Biochemist: The target is a cysteine hydrolase family protein from Bacillota, with this sequence: MSKLLVVVDYQNDFVSGSLGFDGAEELEDPIKNRVLEYLSAGDDVVYTLDTHKDNYLQSNEGHNLPIEHCIIGTKGHELYGSIKDLLKEKKIIYKIYVWI

The binder starts as this nanobody: QVQLQESGGGLVQAGGSLRLSCAASGRTSSIKATGWFRQAPGKEREFVAAITRKGGTTNYADSVKGRFTISRDNAKNTVYLQMNSLKPEDTAVYYCAALDALGPGREFNYWGQGTQVTVSS

Structure prediction before any mutation:
């Protein structure tokens, strides 16, 4: 039975963009190395993306957190740095997580 | 843990100005954004302004645009709210709030105790 790695929301707006924090960039290499480790072992990798439309500020989340981020079609929505290229190159499956 | 301390509130005549300060202490490196909310008696707490850690992007409620300015001094871990052209409807308790990377991530999760701003006519 294989193991599963989930790369959660490692997007530009959570690293260098509107909801970034000091040191978020330092996670890039550990994440990349873990992805490569799982793939080399024949284990599975998937990823998730936080995704909003341009009406975010009128949404329920937007009323509680009125800072636009991860708007579809923007740079902020995309995966950060080399993780973007790695996951695309290895054809890693996007996983939608539904919140209620 | 992050602790937030507001200061600078008080009584001011309409048309006047005040500057609020929010000093952050503790694990401040994980703060993604700092903002101000306010609550008038009998009303729900409402958003006033926020400034992001990276890029310094600001966001304002429509009711304060052009009158209030949020700014940040990273060396002092302090966020300021400059309030100009104050109106009686700006009377409220003003709360500083922080969005932390280590919390749930979808709402401001650290709050100060609040500072009273009273604008007399």
């Amino acid at each position: 039975m294989s193991k599963l790695l989930v790369v959660v929301d490692y997007q530009n707006d959570f690293v260098s963009g509107s909801l970034g924090f000091d040191g978020a960039e330092e996670l890039e290499d550990p994440i990349k190395n873990r992805v490569l480790e799982y793939l080399s072992a024949g284990d599975d990798v998937v990823y998730t993306l936080d995704t909003h439309k341009d009406n975010y500020l009128q949404s329920n989340e937007g009323h509680n957190l009125p800072i636009e981020h991860c708007i579809i079609g923007t740079k902020g929505h995309e995966l950060y740095g080399s993780i973007k290229d790695l996951l695309k190159e290895k054809k890693i499956i996007y996983k939608i997580y539904v919140w209620i | 843990q992050v602790q937030l301390q507001e200061s600078g509130g008080g009584l001011v005549q309409a048309g006047g100005s005040l500057r609020l300060s929010c000093a952050a202490s503790g694990r401040t490196s994980s703060i993604k954004a700092t903002g101000w909310f306010r609550q008038a008696p009998g009303k729900e707490r409402e958003f006033v302004a926020a400034i992001t850690r990276k890029g310094g992007t600001t966001n304002y409620a429509d009711s304060v645009k052009g009158r209030f300015t949020i700014s940040r001094d990273n060396a002092k871990n302090t966020v300021y709210l400059q309030m100009n052209s104050l109106k009686p409807e700006d009377t409220a308790v003003y709360y500083c709030a922080a969005l932390d990377a280590l919390g749930p991530g979808r709402e401001f999760n650290y709050w100060g105790q609040g500072t009273q701003v009273t604008v007399s006519s």

All structures and binding effects here are computed predictions, not measurements.

With residues numbered sequentially along each chain, what does R106F in the binder's CDR3 do?

Structural biologist: It is expected to reduce affinity. Binder Arg106 forms salt bridges with target Asp9 and Asp50 and lies against target Glu61. Phenylalanine has no charge to offer these acidic neighbors, which may explain the loss, though the candidate has no reliable modelled pose. The starting design remains the running best.

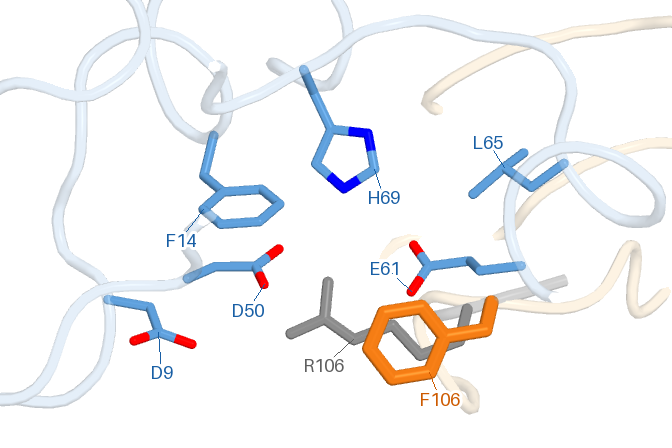
R106F beside target Asp9, Asp50 and Glu61, with the old side chain gray, the new one orange and target residues blue. Only one of the repeated predictions is pictured each time, with dashes for its possible hydrogen bonds; only those that persist from model to model count as bonds in the text.

Biochemist: What about K32Y, K54L and L99W together, one in each CDR?

Structural biologist: That is a large predicted loss, so none is kept. Binder Lys32 originally touches target Leu19 and Phe21, and binder Leu99 meets target Leu65. Binder Lys54 hydrogen-bonds to the target backbone at Val15 and Phe21 and pairs with Glu25, which a leucine side chain cannot do. But the new complex is too uncertain to read, and no single replacement can be blamed.

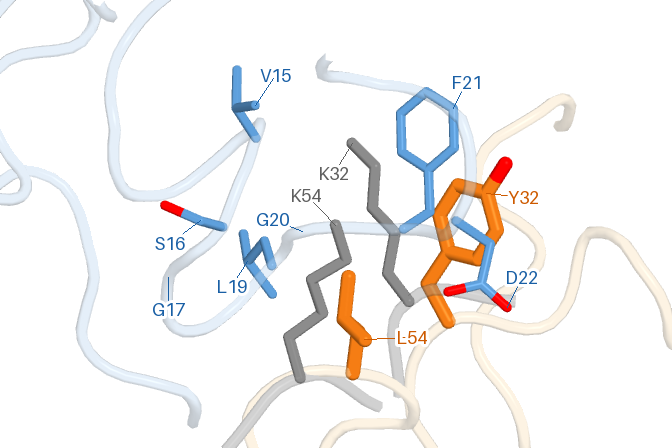
K54L and K32Y with target Val15, Leu19, Phe21 and Asp22.

Biochemist: And K32A alone, in CDR1?

Structural biologist: Predicted binding is much stronger, making this the running best. Binder Ala32 keeps contact with target Leu19 but lets go of Phe21. Binder Leu102 now reaches that phenylalanine, and binder Arg106 reaches target Phe14, while binder Ala50 and Thr52 lose target Ile67 and Ser18, respectively. Removing the lysine may let CDR3 settle against the two aromatic rings.

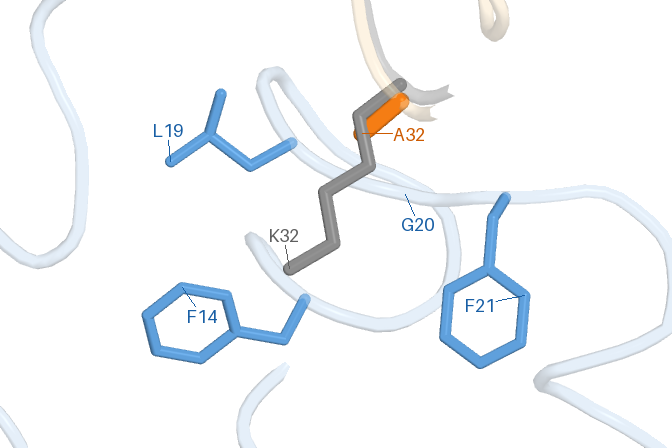
K32A with target Phe14, Leu19, Gly20 and Phe21.

Biochemist: With Ala32 in the binder, how does S29G in the same loop fare?

Structural biologist: Predicted binding is essentially unchanged, and the serine stays. In this background, either residue only grazes target Phe21 and Asp22, so the hydroxyl seems to contribute little.

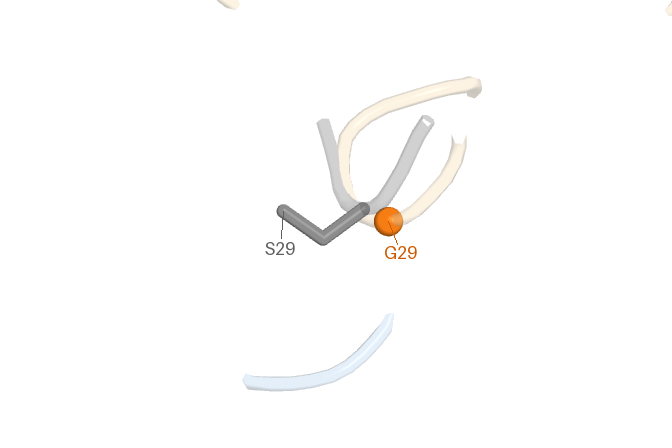
S29G, with no target residue near enough to be drawn.

Biochemist: What does R106F do in this background?

Structural biologist: It is computed to be strongly unfavorable and is dropped. The ring retains contact with target Phe14 but loses Glu61 and the salt bridges to Asp9 and Asp50. Binder Thr52 regains target Ser18, apparently too little to make up for the missing charge pairing.

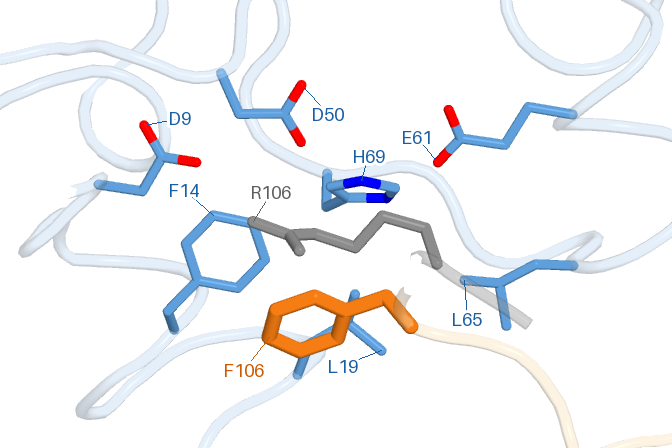
R106F among target Asp9, Phe14, Asp50 and Glu61.

Biochemist: Suppose K54Y in CDR2 is combined with A101W and R106D in CDR3.

Structural biologist: Predicted binding is much weaker, and the running best stands. With no dependable pose, I can only reason from the old contacts. Tyrosine cannot keep the salt bridge to target Glu25, tryptophan may crowd target Phe21 where binder Ala101 fits, and aspartate brings negative charge toward target Asp9 and Asp50. Any of these could contribute.

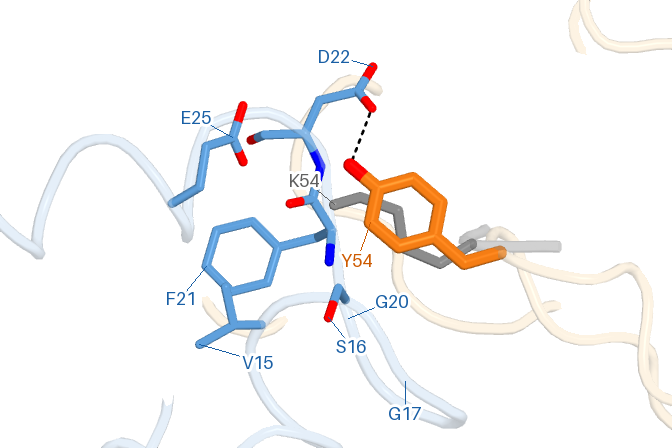
K54Y with target Val15, Phe21, Asp22 and Glu25.

Biochemist: How about S29R in CDR1?

Structural biologist: It is computed to be about neutral and is not carried forward. Arginine could in principle pair with target Asp22, but like the serine it only brushes that residue and Phe21.

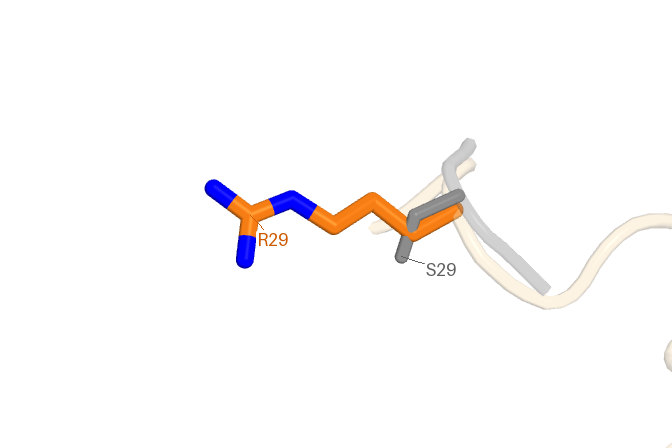
S29R, with no target residue close enough to appear.

Biochemist: What happens with R106S?

Structural biologist: It is a predicted loss, so arginine stays. Binder Ser106 touches and hydrogen-bonds to target Glu61, but gives up the target's Phe14 contact and the Asp9 and Asp50 salt bridges. A short, neutral side chain seems unable to replace what arginine reaches.

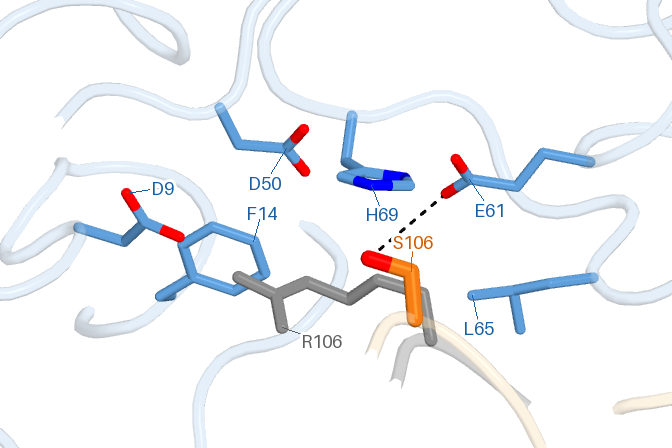
R106S near target Asp9, Phe14, Asp50 and Glu61.

Biochemist: And a candidate with A32G, L99R and R106L?

Structural biologist: It is expected to reduce affinity greatly and is set aside. Beforehand, binder Ala32 touches target Leu19, and binder Leu99 touches target Leu19 and Leu65. The replacements remove a methyl group, put a charge beside those leucines and take away the charge of binder Arg106. Each is a plausible cost, but no trustworthy pose emerges and their effects cannot be separated.

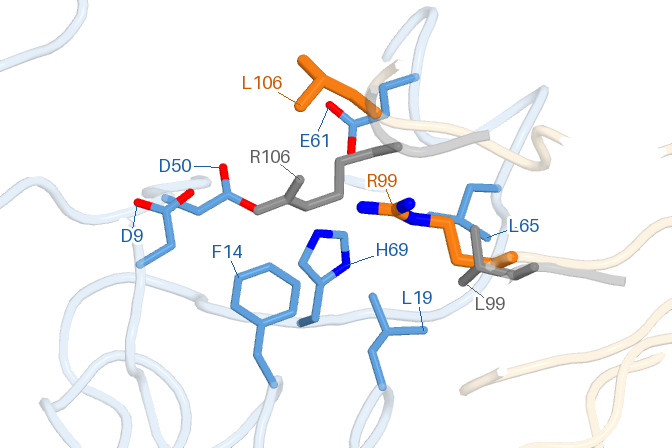
R106L and L99R with target Asp9, Leu19, Asp50 and Leu65.

Biochemist: What does F108T do, further along CDR3?

Structural biologist: The predicted loss is large, so phenylalanine is retained. Binder Phe108 rests against target Leu65, whereas threonine makes no lasting contact with the target. The smaller, more polar side chain probably leaves that hydrophobic surface less well covered.

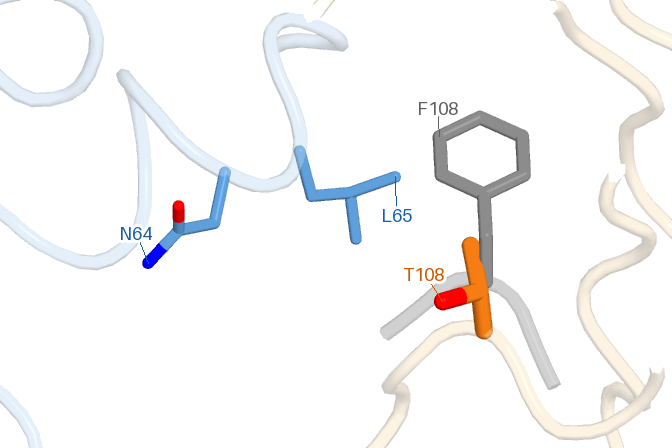
F108T beside target Asn64 and Leu65.

Biochemist: And L99F, in the same loop?

Structural biologist: It is expected to enhance affinity and joins the running best. Binder Phe99 touches target Leu19 and Leu65 just as leucine does, so the contacts alone do not explain the gain. The broader ring may fill the space between them more fully.

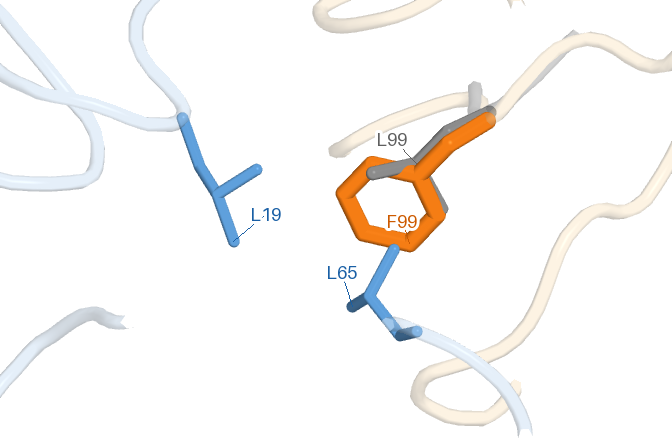
L99F with target Leu19 and Leu65.

Biochemist: How do A32R and A33V in CDR1 fare with T52S in CDR2?

Structural biologist: Together they give a predicted gain, and all three enter the running best. Where alanine touches only target Leu19, binder Arg32 also hydrogen-bonds to its backbone and lies against Phe21. Binder Val33 packs against target Ile67, which alanine scarcely reaches, and binder position 52 switches from that isoleucine to target Ser18.

Nearby, binder Ala50 and Thr57 gain target Ile67, and the threonine also meets target Ser18. Binder Ser30 and Leu102 lose target Phe21, and binder Arg53 loses its packing against target Asp22 while remaining salt-bridged to it. Closer packing around target Ile67 and the new hydrogen bond may outweigh those losses, but no replacement can be credited alone.

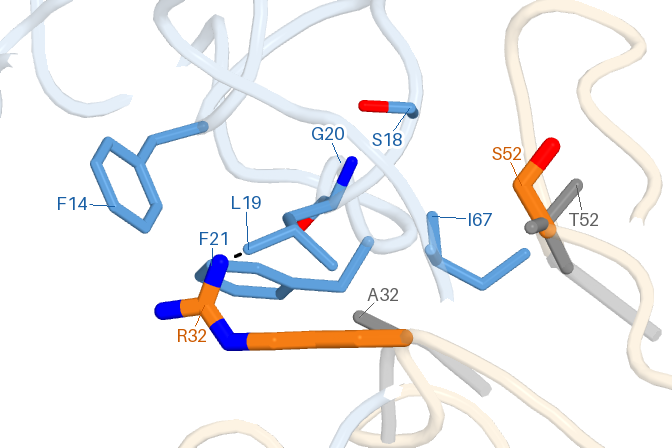
A32R and T52S with target Ser18, Leu19, Phe21 and Ile67.

Biochemist: What does R106F do on this running best?

Structural biologist: Here predicted binding is about the same, and arginine is kept. Binder Arg106 now forms salt bridges with target Asp50 and Glu61, hydrogen-bonds to His69 and touches Phe14 and Leu65. Phenylalanine trades the polar bonds for packing against target Phe14, Leu19, Glu61, Leu65 and His69, while binder Phe108 loses target Pro66. The ring is more enclosed than in the Ala32 binder, which may compensate for the lost charge.

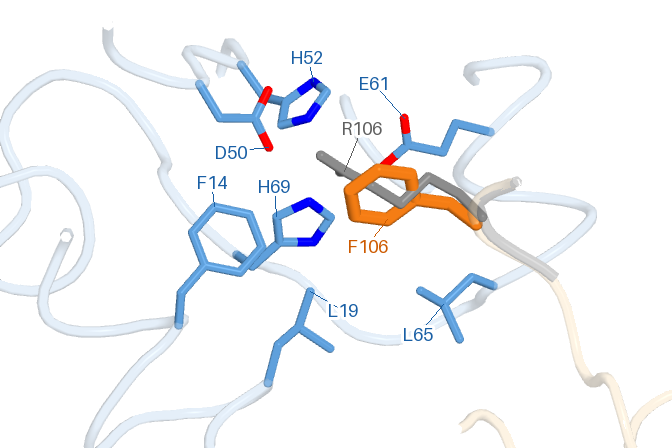
R106F among target Phe14, Leu19, Asp50, Glu61, Leu65 and His69.

Biochemist: And S29G in this setting?

Structural biologist: No real change in affinity is expected, and serine stays. Binder Ser29 hydrogen-bonds to target Asp22 here, but the bond joins their backbones, so glycine makes it too.

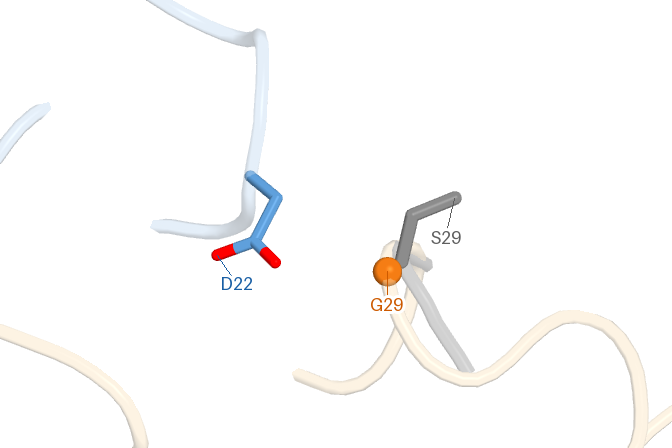
S29G beside target Asp22.

Biochemist: What about S52F in CDR2?

Structural biologist: It is computed to be highly unfavorable and is discarded. Binder Ser52 sits against target Ser18. The position accommodates serine or threonine, so a bulky ring may simply not fit, although there is no reliable pose to show a clash.

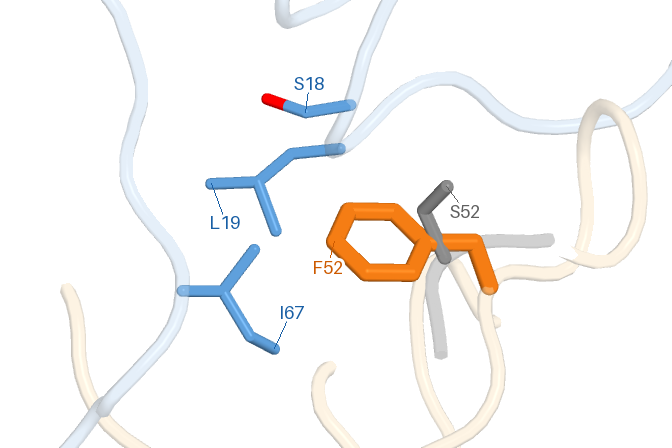
S52F with target Ser18, Leu19 and Ile67.

Biochemist: How does a candidate combining S29G, S30I and R106F compare?

Structural biologist: Its predicted binding is roughly level with the running best, which stays as it is. Binder Gly29 preserves the backbone bond to target Asp22, and binder Ile30, like serine, only skims target Phe21. Binder Phe106 again exchanges polar bonds for packing that takes in target Leu19, while binder Phe108 loses target Pro66. This agrees with the neutral results for S29G and R106F separately.

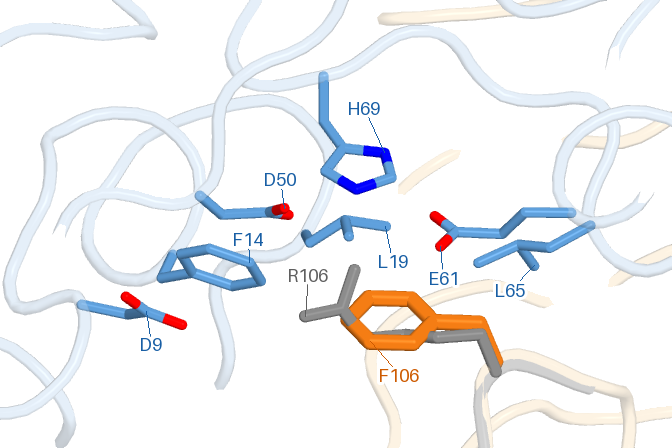
R106F with target Phe14, Leu19, Glu61, Leu65 and His69.

Biochemist: Which design is best overall?

Structural biologist: The one carrying K32R, A33V, T52S and L99F relative to the start. Its predicted binding is much stronger than the starting nanobody's, and its interface is modelled with confidence. Its sequence is: QVQLQESGGGLVQAGGSLRLSCAASGRTSSIRVTGWFRQAPGKEREFVAAISRKGGTTNYADSVKGRFTISRDNAKNTVYLQMNSLKPEDTAVYYCAAFDALGPGREFNYWGQGTQVTVSS

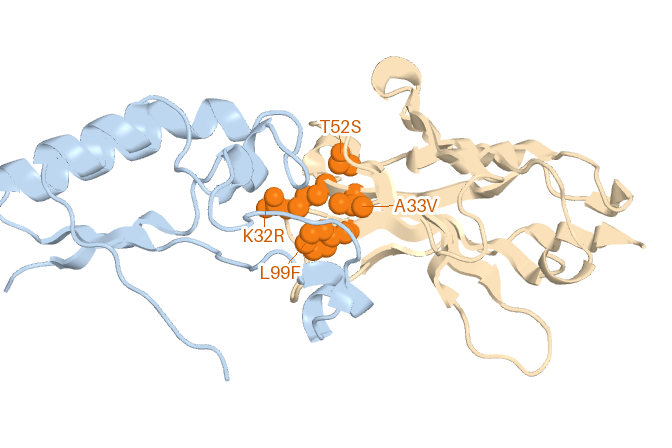
The whole final complex, with the target pale blue, the binder pale orange and side chains that differ from the start as orange spheres.

Biochemist: So what does this target want from a binder?

Structural biologist: The predictions favor hydrophobic cover for its loops at Leu19 to Phe21 and Leu65 to Ile67. Phenylalanines at binder positions 99 and 108 have the clearest support, with binder Val33, Phe47, Ala50, Thr57 and Ala101 adding packing. At binder position 32, alanine is favored over lysine, and arginine works in company with Val33 and Ser52.

Around that patch, the models pair positive side chains with acidic ones: binder Arg53 with target Asp22, binder Lys54 with target Glu25, and binder Arg106 with target Asp50 and Glu61. Of these, only position 106 is varied alone. Arginine is the dependable choice there, matched by phenylalanine only in the background where the ring packs extensively. Binder position 29 binds through its backbone and tolerates serine, glycine or arginine in the backgrounds examined.

The predictions argue against a bulky ring at binder position 52, small polar residues at 106 or 108, and combinations that strip positive charge from 54 or 106 while also altering the hydrophobic contacts at 99 or 101.